Student: How does a binder grip a surface that is acidic in one place and greasy right beside it? This site on a Sel1 repeat family protein is mostly helical, with carboxylates bordering exposed hydrocarbon side chains. Our binder is a nanobody, numbered sequentially along its chain.

Target: MSLVSDTESENNEIKKAIDIVSQAFSDKDYGTALTLLKPLADLGIGEALGMLGLAYKTGSGVEPDGIKAVELLQKAVELGDVLAARNLALLYQFGMSNVEQNSEASKKYHQIAQKMGAKYGEFD

Starting binder: DVQLQESGGGLVQAGGSLRLSCAASGSISKFFSTGWWRQAPGKEREFVARIFITGRTELADSVKGRFTISIDSAENTLALQMNRLKPEDTAVYYCFAHLSDQYWGQGTQVTVSS

Here is the predicted structure of the unmutated complex.
């Protein structure tokens, strides 16, 4: 399928799926959230990778895993997700059981988030 | 790797019905989208129908009102119900799934005689 309308349809469905995931996390319906989120992350959607990384950082519907959180959040940062950079900065600021606190890494990701926010017009 | 296998093709008279199935090696509900394309002799492969992970379906204009796409969770299969078949529906029908890449089955022949 190579028609422009098909690409627009896929983008619209991605947006709808992300909205459903966001609502499901807000409702603490982690089953619904993760069921939709994992395929979107596999599709390479930066926001989905960031949300999945955050889920591993906070233990939302999954057992907390700092190494997995870092991996997913880093991929999301590479795809332009500002929130992922902020979450990485927080993760390194405090550490997790399997990721040691690292002030230099935390500062690095704060600066990356600041630069990305200016580039994409997003500041906290 | 994802493997897809179509079944249910065959010979049917115009006005008849067929139901195609596509089995996947993993859970079919994990794909962002899954659906059907077809290729008639001497023609390019063309879109028929798809279902997105959100549940939304799309059908080609040429099959709207005649074909229905669905997922059977109990059987872990994608189905295409084809009603009021016409000779121009004659083609090899391919199952596809979209995740990180696009995956295709080997095809099943549907032949509609006048």
């Amino acid at each position: 399928m190579s028609l422009v309308s098909d690409t627009e349809s896929e983008n619209n469905e991605i947006k709808k799926a992300i909205d459903i995931v966001s609502q499901a996390f807000s409702d603490k319906d982690y089953g619904t959230a993760l069921t939709l989120l994992k395929p979107l992350a596999d599709l390479g959607i930066g926001e989905a990778l960031g949300m999945l990384g955050l889920a591993y950082k906070t233990g939302s519907g999954v057992e907390p895993d700092g190494i997995k959180a870092v991996e997913l959040l880093q991929k999301a940062v590479e795809l332009g997700d500002v929130l992922a950079a902020r979450n990485l900065a927080l993760l390194y600021q405090f550490g997790m059981s399997n990721v040691e606190q690292n002030s230099e890494a935390s500062k690095k990701y704060h600066q990356i988030a600041q630069k990305m926010g200016a580039k994409y017009g997003e500041f906290d | 790797d994802v493997q897809l296998q179509e079944s249910g093709g065959g010979l049917v008279q115009a006005g008849g019905s067929l139901r195609l199935s596509c089995a996947a090696s993993g859970s079919i509900s994990k794909f962002f989208s899954t659906g059907w394309w077809r290729q008639a002799p001497g023609k390019e492969r063309e879109f028929v129908a798809r279902i997105f992970i959100t549940g939304r379906t799309e059908l080609a204009d040429s099959v709207k009102g005649r074909f229905t796409i669905s997922i059977d969770s109990a059987e872990n299969t994608l189905a295409l119900q084809m009603n009021r078949l016409k000779p121009e529906d004659t083609a090899v029908y391919y199952c596809f799934a979209h995740l990180s890449d696009q995956y295709w089955g080997q095809g099943t022949q549907v032949t509609v005689s006048s």

Tutor: It has to bury the hydrocarbon without stranding the charges. Every structure and outcome here is computed, with no experiment behind it.

Student: Hypothetically, would Lys30His, Phe52Met and Glu58Asp make the binder worse or better?

Tutor: Far worse, by prediction. In CDR2, Phe52 rests on the target's Ser9, Glu10 and Glu13, and Glu58 hydrogen-bonds to Ser9. Lys30, in CDR1, only grazes the target's Pro39. The mutant has no reliable pose, and no single swap can be blamed.

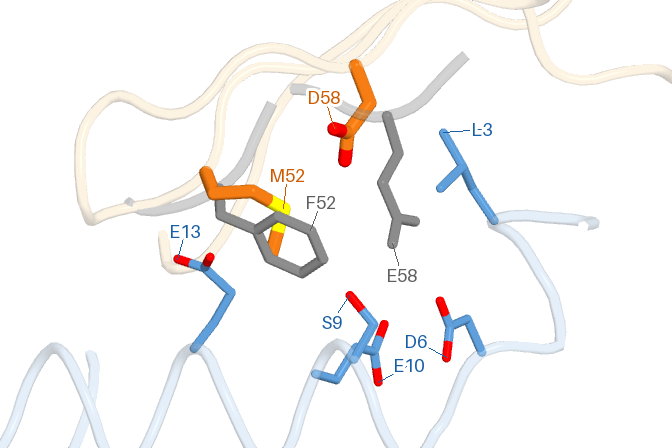
Phe52Met and Glu58Asp near Asp6, Ser9, Glu10 and Glu13, with old side chains gray, new ones orange and target residues blue. Throughout, dashed lines are the polar contacts of just the one model drawn; the description keeps to bonds found in a majority of the models.

Student: True or false: Ile53Thr with Arg56Met would outperform the running best, still our starting design.

Tutor: False, it is predicted to underperform badly. Ile53 covers the target's Leu36 and Pro39, while Arg56 forms a salt bridge with its Glu13. Putting a hydroxyl against hydrocarbon and removing a charge partner could both hurt, and no convincing pose emerges.

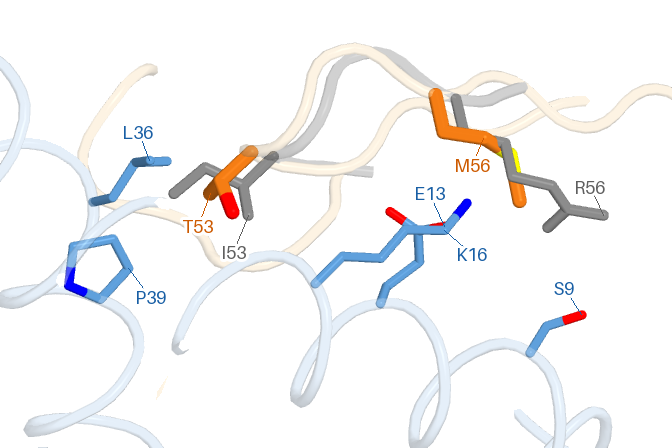
Ile53Thr and Arg56Met near Glu13, Leu36 and Pro39.

Student: With Lys30Arg, Phe32Pro and Phe52Leu, does the binder become less sticky?

Tutor: Yes, much less in the model, with no dependable pose. Phe32 in CDR1 spans the target's Glu10, Glu13, Ile14, Leu40 and Leu43. Proline has less reach and constrains the backbone, though the other swaps may contribute.

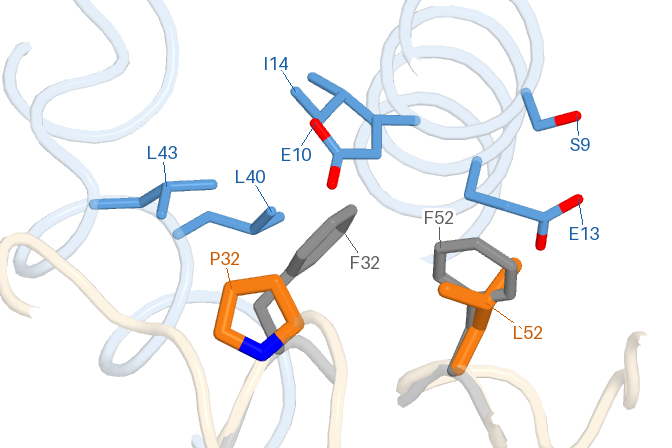
Phe32Pro and Phe52Leu, laid onto the earlier pose, near Glu10, Glu13, Ile14 and Leu43.

Student: Would Ser100Met disrupt binding?

Tutor: Yes, predicted binding is severely disrupted. Ser100 in CDR3 merely brushes the target's Asp42, so the contacts don't explain why the pose becomes uncertain.

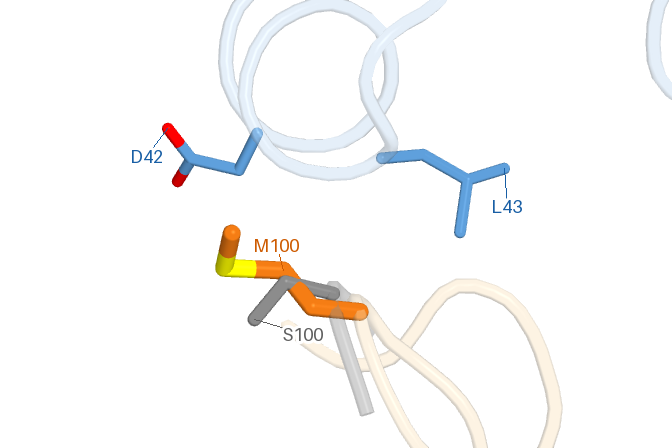
Ser100Met near Asp42 and Leu43.

Student: How's binding affected by Phe32Trp?

Tutor: Negatively, the prediction says. Tryptophan hydrogen-bonds to the target's Glu10 and reaches Ala17, and the binder's Arg56 gains a hydrogen bond to Ser9. But the binder's Arg50 loses its salt bridge with Asp6, so the larger ring may disturb its neighbors.

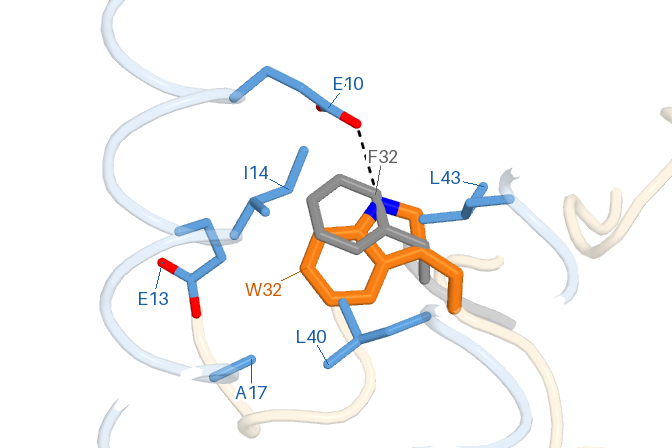
Phe32Trp near Glu10, Ile14, Ala17 and Leu43.

Student: Would Arg50Asn, Glu58Tyr and Ser100Ala make it worse or better?

Tutor: Far worse, as modelled, with no trustworthy pose. Arg50 in CDR2 pairs with the target's Asp6 and Glu10, which short, neutral asparagine cannot do through charge. Losing that may outweigh any relief from removing Glu58's negative charge near Asp6.

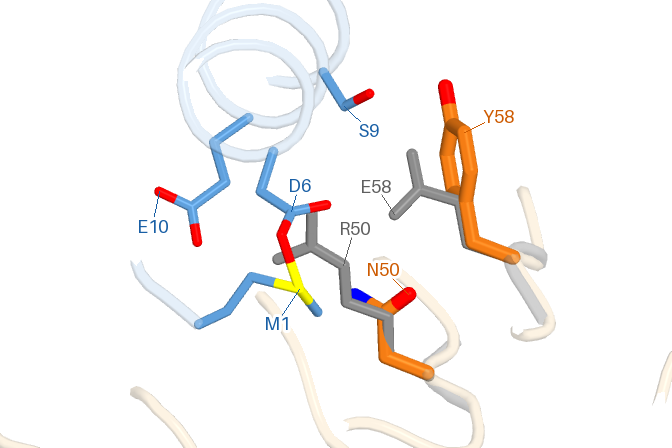
Glu58Tyr and Arg50Asn, laid onto the earlier pose, near Asp6, Ser9 and Glu10.

Student: True or false: His98Arg would outperform the running best.

Tutor: True, it is predicted to. His98 in CDR3 leans on the target's Leu43, whereas arginine forms a salt bridge with Glu10, which the binder's Arg50 gives up. A long, reliably positive side chain here seems to serve that carboxylate better. This mutant becomes the running best.

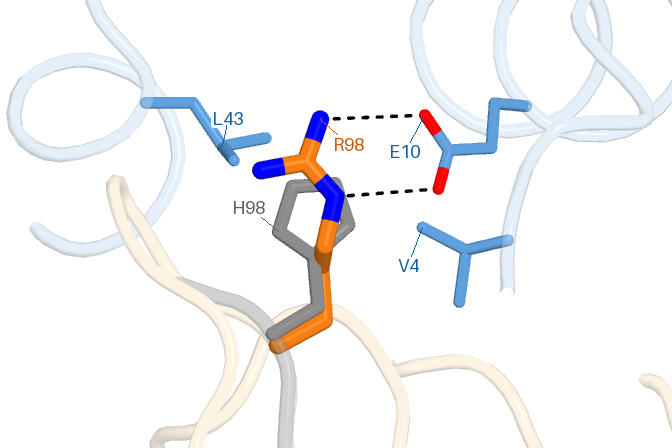
His98Arg near Glu10 and Leu43.

Student: Does Leu99Asn make it less sticky?

Tutor: No, about equally sticky by prediction. Leu99 in CDR3 sits on the target's Pro39, while asparagine only skims Pro39, Asp42 and Leu43. The binder's Arg50 regains its bridge to Glu10, perhaps compensating. Leu99 stays.

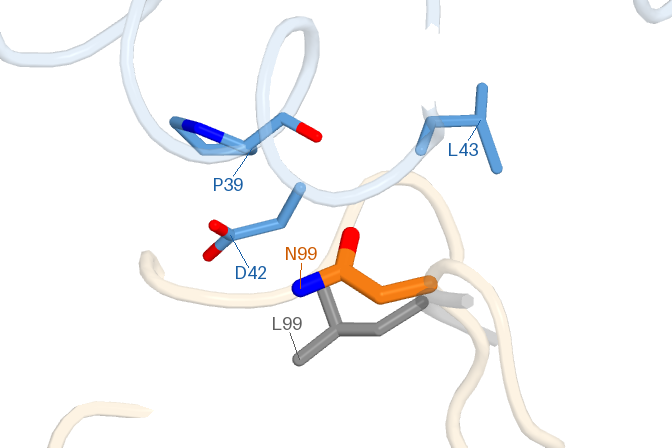
Leu99Asn near Pro39, Asp42 and Leu43.

Student: Would Arg50Tyr, Phe52Leu and Glu58Asp disrupt binding?

Tutor: Yes, modelled binding weakens, and the binder docks differently. Tyr50 lies against the target's Glu13 and Lys16, Leu52 meets Glu13 and Leu36, and Asp58 pairs with Lys16. The old residues faced the stretch around Ser9, and the new contacts apparently don't repay leaving it.

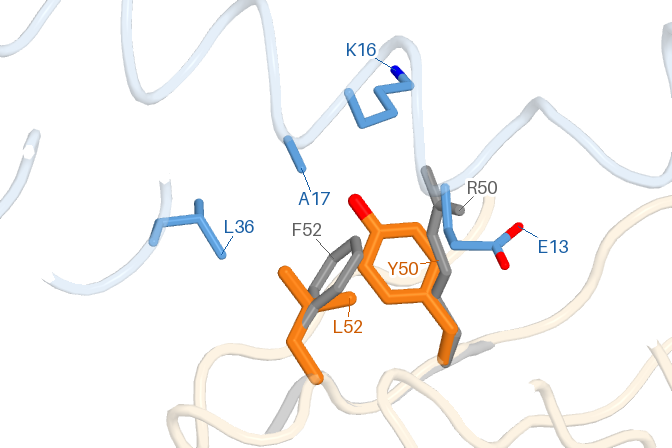
Phe52Leu and Arg50Tyr, with the old binder laid onto the new pose, near Glu13, Lys16 and Leu36.

Student: How's binding affected by Ile53Leu?

Tutor: It isn't, really, in the prediction. Leucine keeps the target's Leu36 and Pro39 covered and adds Leu40. Either aliphatic shape seems to suit this patch, and the running best is unchanged.

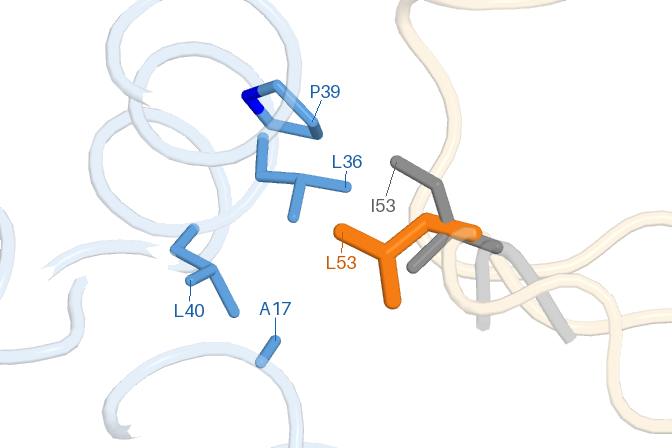
Ile53Leu near Leu36, Pro39 and Leu40.

Student: Hypothetically, would Phe32Leu, Ile53Leu and Arg56Ser make it worse or better?

Tutor: Better, by prediction. Leu32 touches just the target's Glu10 and Leu43, while Leu53 covers Ala17, Leu36, Pro39 and Leu40. Ser56 replaces the Glu13 salt bridge with hydrogen bonds to Glu13 and Lys16, and the binder's Thr54 reaches Ile20. Smaller side chains may let CDR2 settle closer. Ile53Leu alone was neutral, and the other swaps can't be separated. All three carry forward.

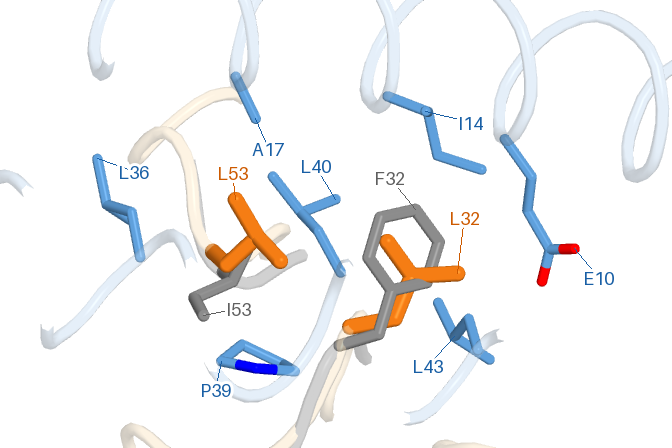
Phe32Leu and Ile53Leu near Glu10, Ala17, Leu36, Leu40 and Leu43.

Student: True or false: Arg50His with Ser56Gly would outperform the running best.

Tutor: False, it is expected to fall far short, with no reliable pose. Histidine is a poor substitute in the salt bridge to the target's Asp6, and glycine has no hydroxyl for Glu13 and Lys16. Either loss could matter.

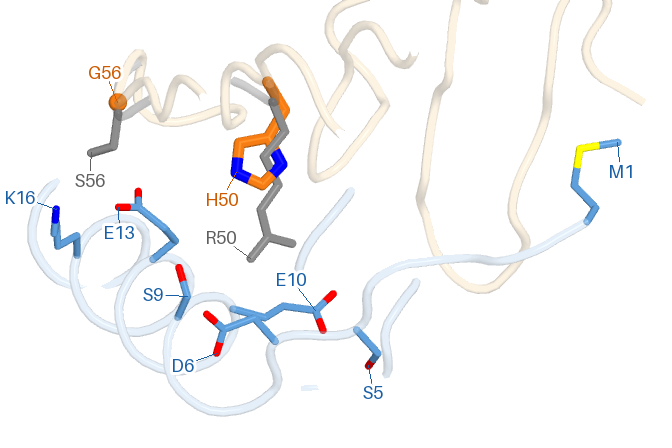
Arg50His and Ser56Gly near Asp6, Glu13 and Lys16.

Student: With Thr54Arg and Ser100Val, does it become less sticky?

Tutor: Yes, far less in the model, and its placement is uncertain. Thr54 hydrogen-bonds to the target's Glu13 while nestling against Lys16, Ala17 and Ile20, where arginine may not fit. Ser100 only grazes Leu43, but valine could still share the blame.

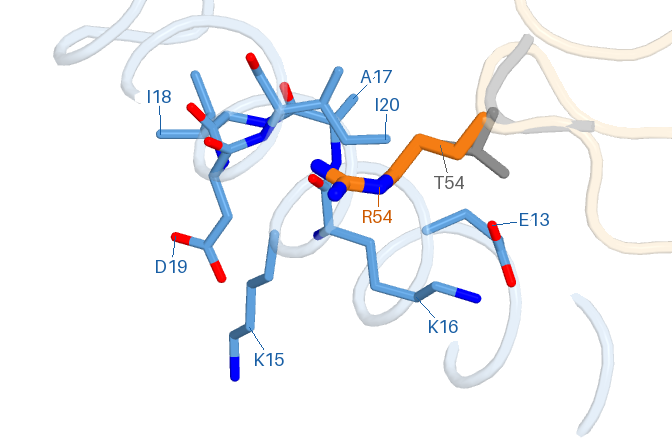
Thr54Arg, laid onto the earlier pose, near Glu13, Lys16, Ala17 and Ile20.

Student: Would Arg50Tyr with Thr54Trp disrupt binding?

Tutor: Yes, severely, the prediction says, leaving no credible pose. Tyrosine removes the charge facing the target's Asp6, and tryptophan puts a large ring where threonine fits closely against the helix. Their effects can't be told apart.

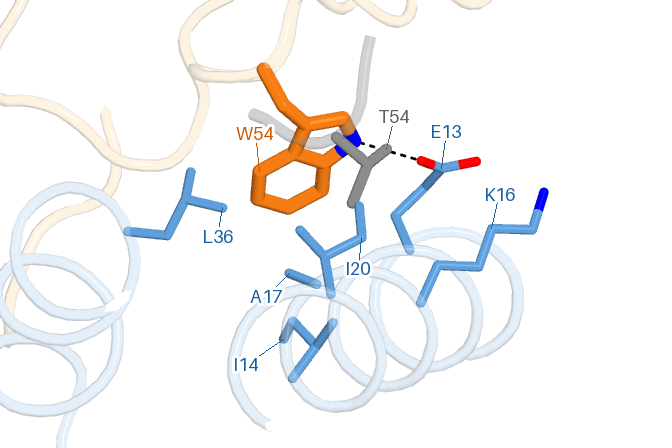
Thr54Trp near Glu13, Lys16, Ala17 and Ile20.

Student: How's binding affected by Leu32Ala, Arg50His and Phe52His?

Tutor: Very negatively, as computed, with no settled pose. Alanine likely falls short of the target's Leu43, His50 likely loses the Asp6 pairing, and His52 offers a smaller, more polar ring to Glu10 and Glu13.

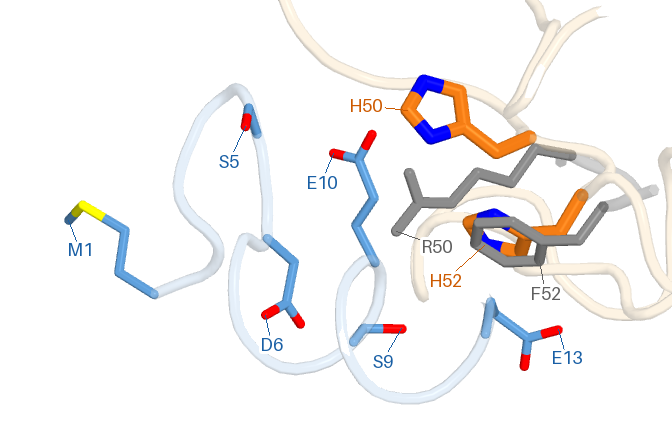
Phe52His and Arg50His near Asp6, Ser9, Glu10 and Glu13.

Student: Would Leu32His, Phe52Leu and Leu53Phe make it worse or better?

Tutor: Far worse, by prediction, and the pose is unreliable. The swaps bring polarity toward the target's Leu43, remove the flat ring over Glu10 and Glu13, and add bulk at Leu36 and Leu40. Any of these might spoil the fit.

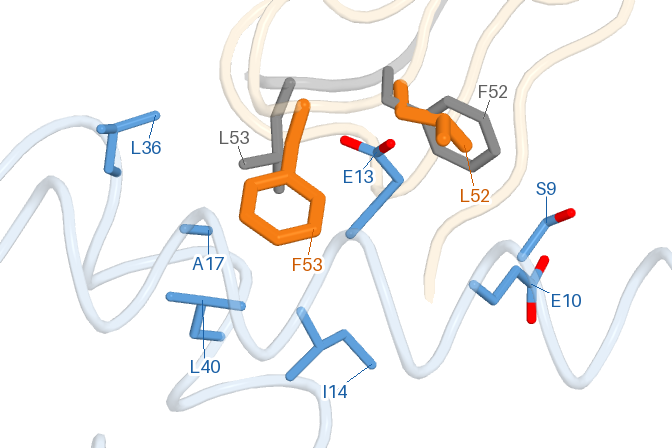
Leu53Phe and Phe52Leu, laid onto the earlier pose, near Glu10, Glu13, Leu36 and Leu40.

Student: True or false: Lys30Asn would outperform the running best.

Tutor: False, it is predicted to underperform. Both side chains only graze the target's Pro39, but the binder's Leu99 loses its hold on that proline, suggesting an indirect cost.

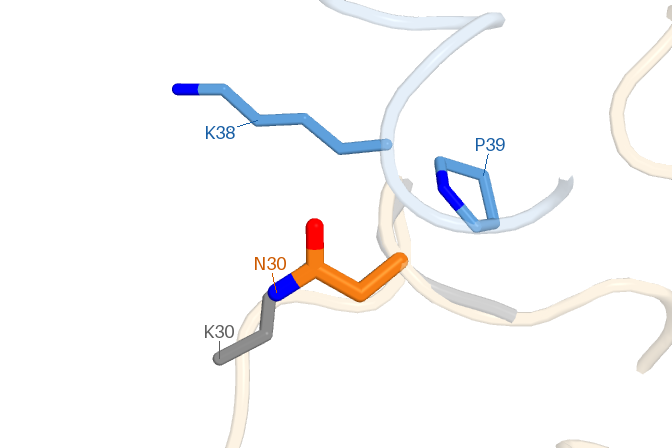
Lys30Asn near Lys38 and Pro39.

Student: With Lys30Asn and Ser100Thr, does it become less sticky?

Tutor: No, it is predicted to become stickier. Asn30 now rests against the target's Lys38, and Thr100 packs against Leu43, which serine only brushed. Since Lys30Asn alone was worse, threonine makes the difference here, plausibly through its extra methyl group. Whether it would help without Asn30 is unknown. Both join the running best.

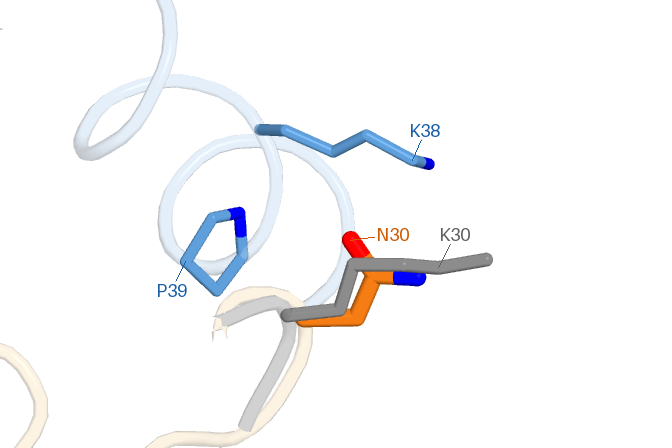
Lys30Asn near Lys38 and Pro39.

Student: Would Leu53Phe, Phe96Gln and Leu99Met disrupt binding?

Tutor: Yes, predicted binding suffers greatly. Phe53 touches the same target residues as leucine, but the binder's Thr54 loses Lys16 and Ile20, as if the ring props the loop away. Met99 lets go of Pro39 and barely reaches Leu43. Position 96 makes no lasting target contact either way, and the blame can't be divided.

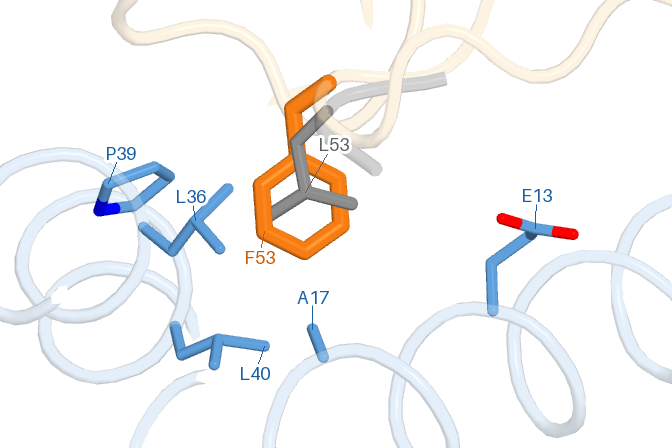
Leu53Phe near Ala17, Leu36, Pro39 and Leu40.

Student: Which design is best overall?

Tutor: The one carrying Lys30Asn, Phe32Leu, Ile53Leu, Arg56Ser, His98Arg and Ser100Thr. It is predicted to bind far better than the start, with a confidently modelled interface.

Final binder: DVQLQESGGGLVQAGGSLRLSCAASGSISNFLSTGWWRQAPGKEREFVARIFLTGSTELADSVKGRFTISIDSAENTLALQMNRLKPEDTAVYYCFARLTDQYWGQGTQVTVSS

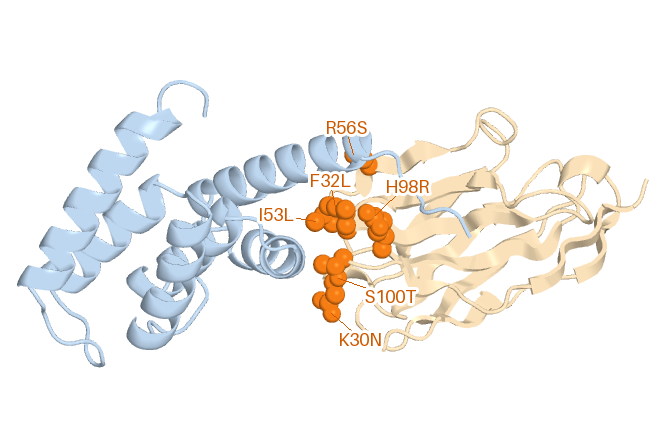
The final complex, target pale blue and binder pale orange, with side chains that differ from the start as orange spheres.

Student: So what does this target want?

Tutor: The predictions favor arginines at binder positions 50 and 98, facing the target's Asp6 and Glu10, with Phe52 lying across Glu10 and Glu13. They favor small hydroxyl side chains at 54 and 56, which hydrogen-bond to Glu13 and, from 56, to Lys16.

The hydrophobic side seems to suit moderate size: leucine at 53 against the target's Ala17, Leu36, Pro39 and Leu40, with the binder's Leu32, Leu99 and Thr100 around Leu43. Asn30 is favored only alongside Thr100.

The predictions argue against tryptophan at 32 and methionine at 100. They also disfavor bulk at 53 or 54 and replacing Arg50 or Phe52, though those changes appear only in combination with others.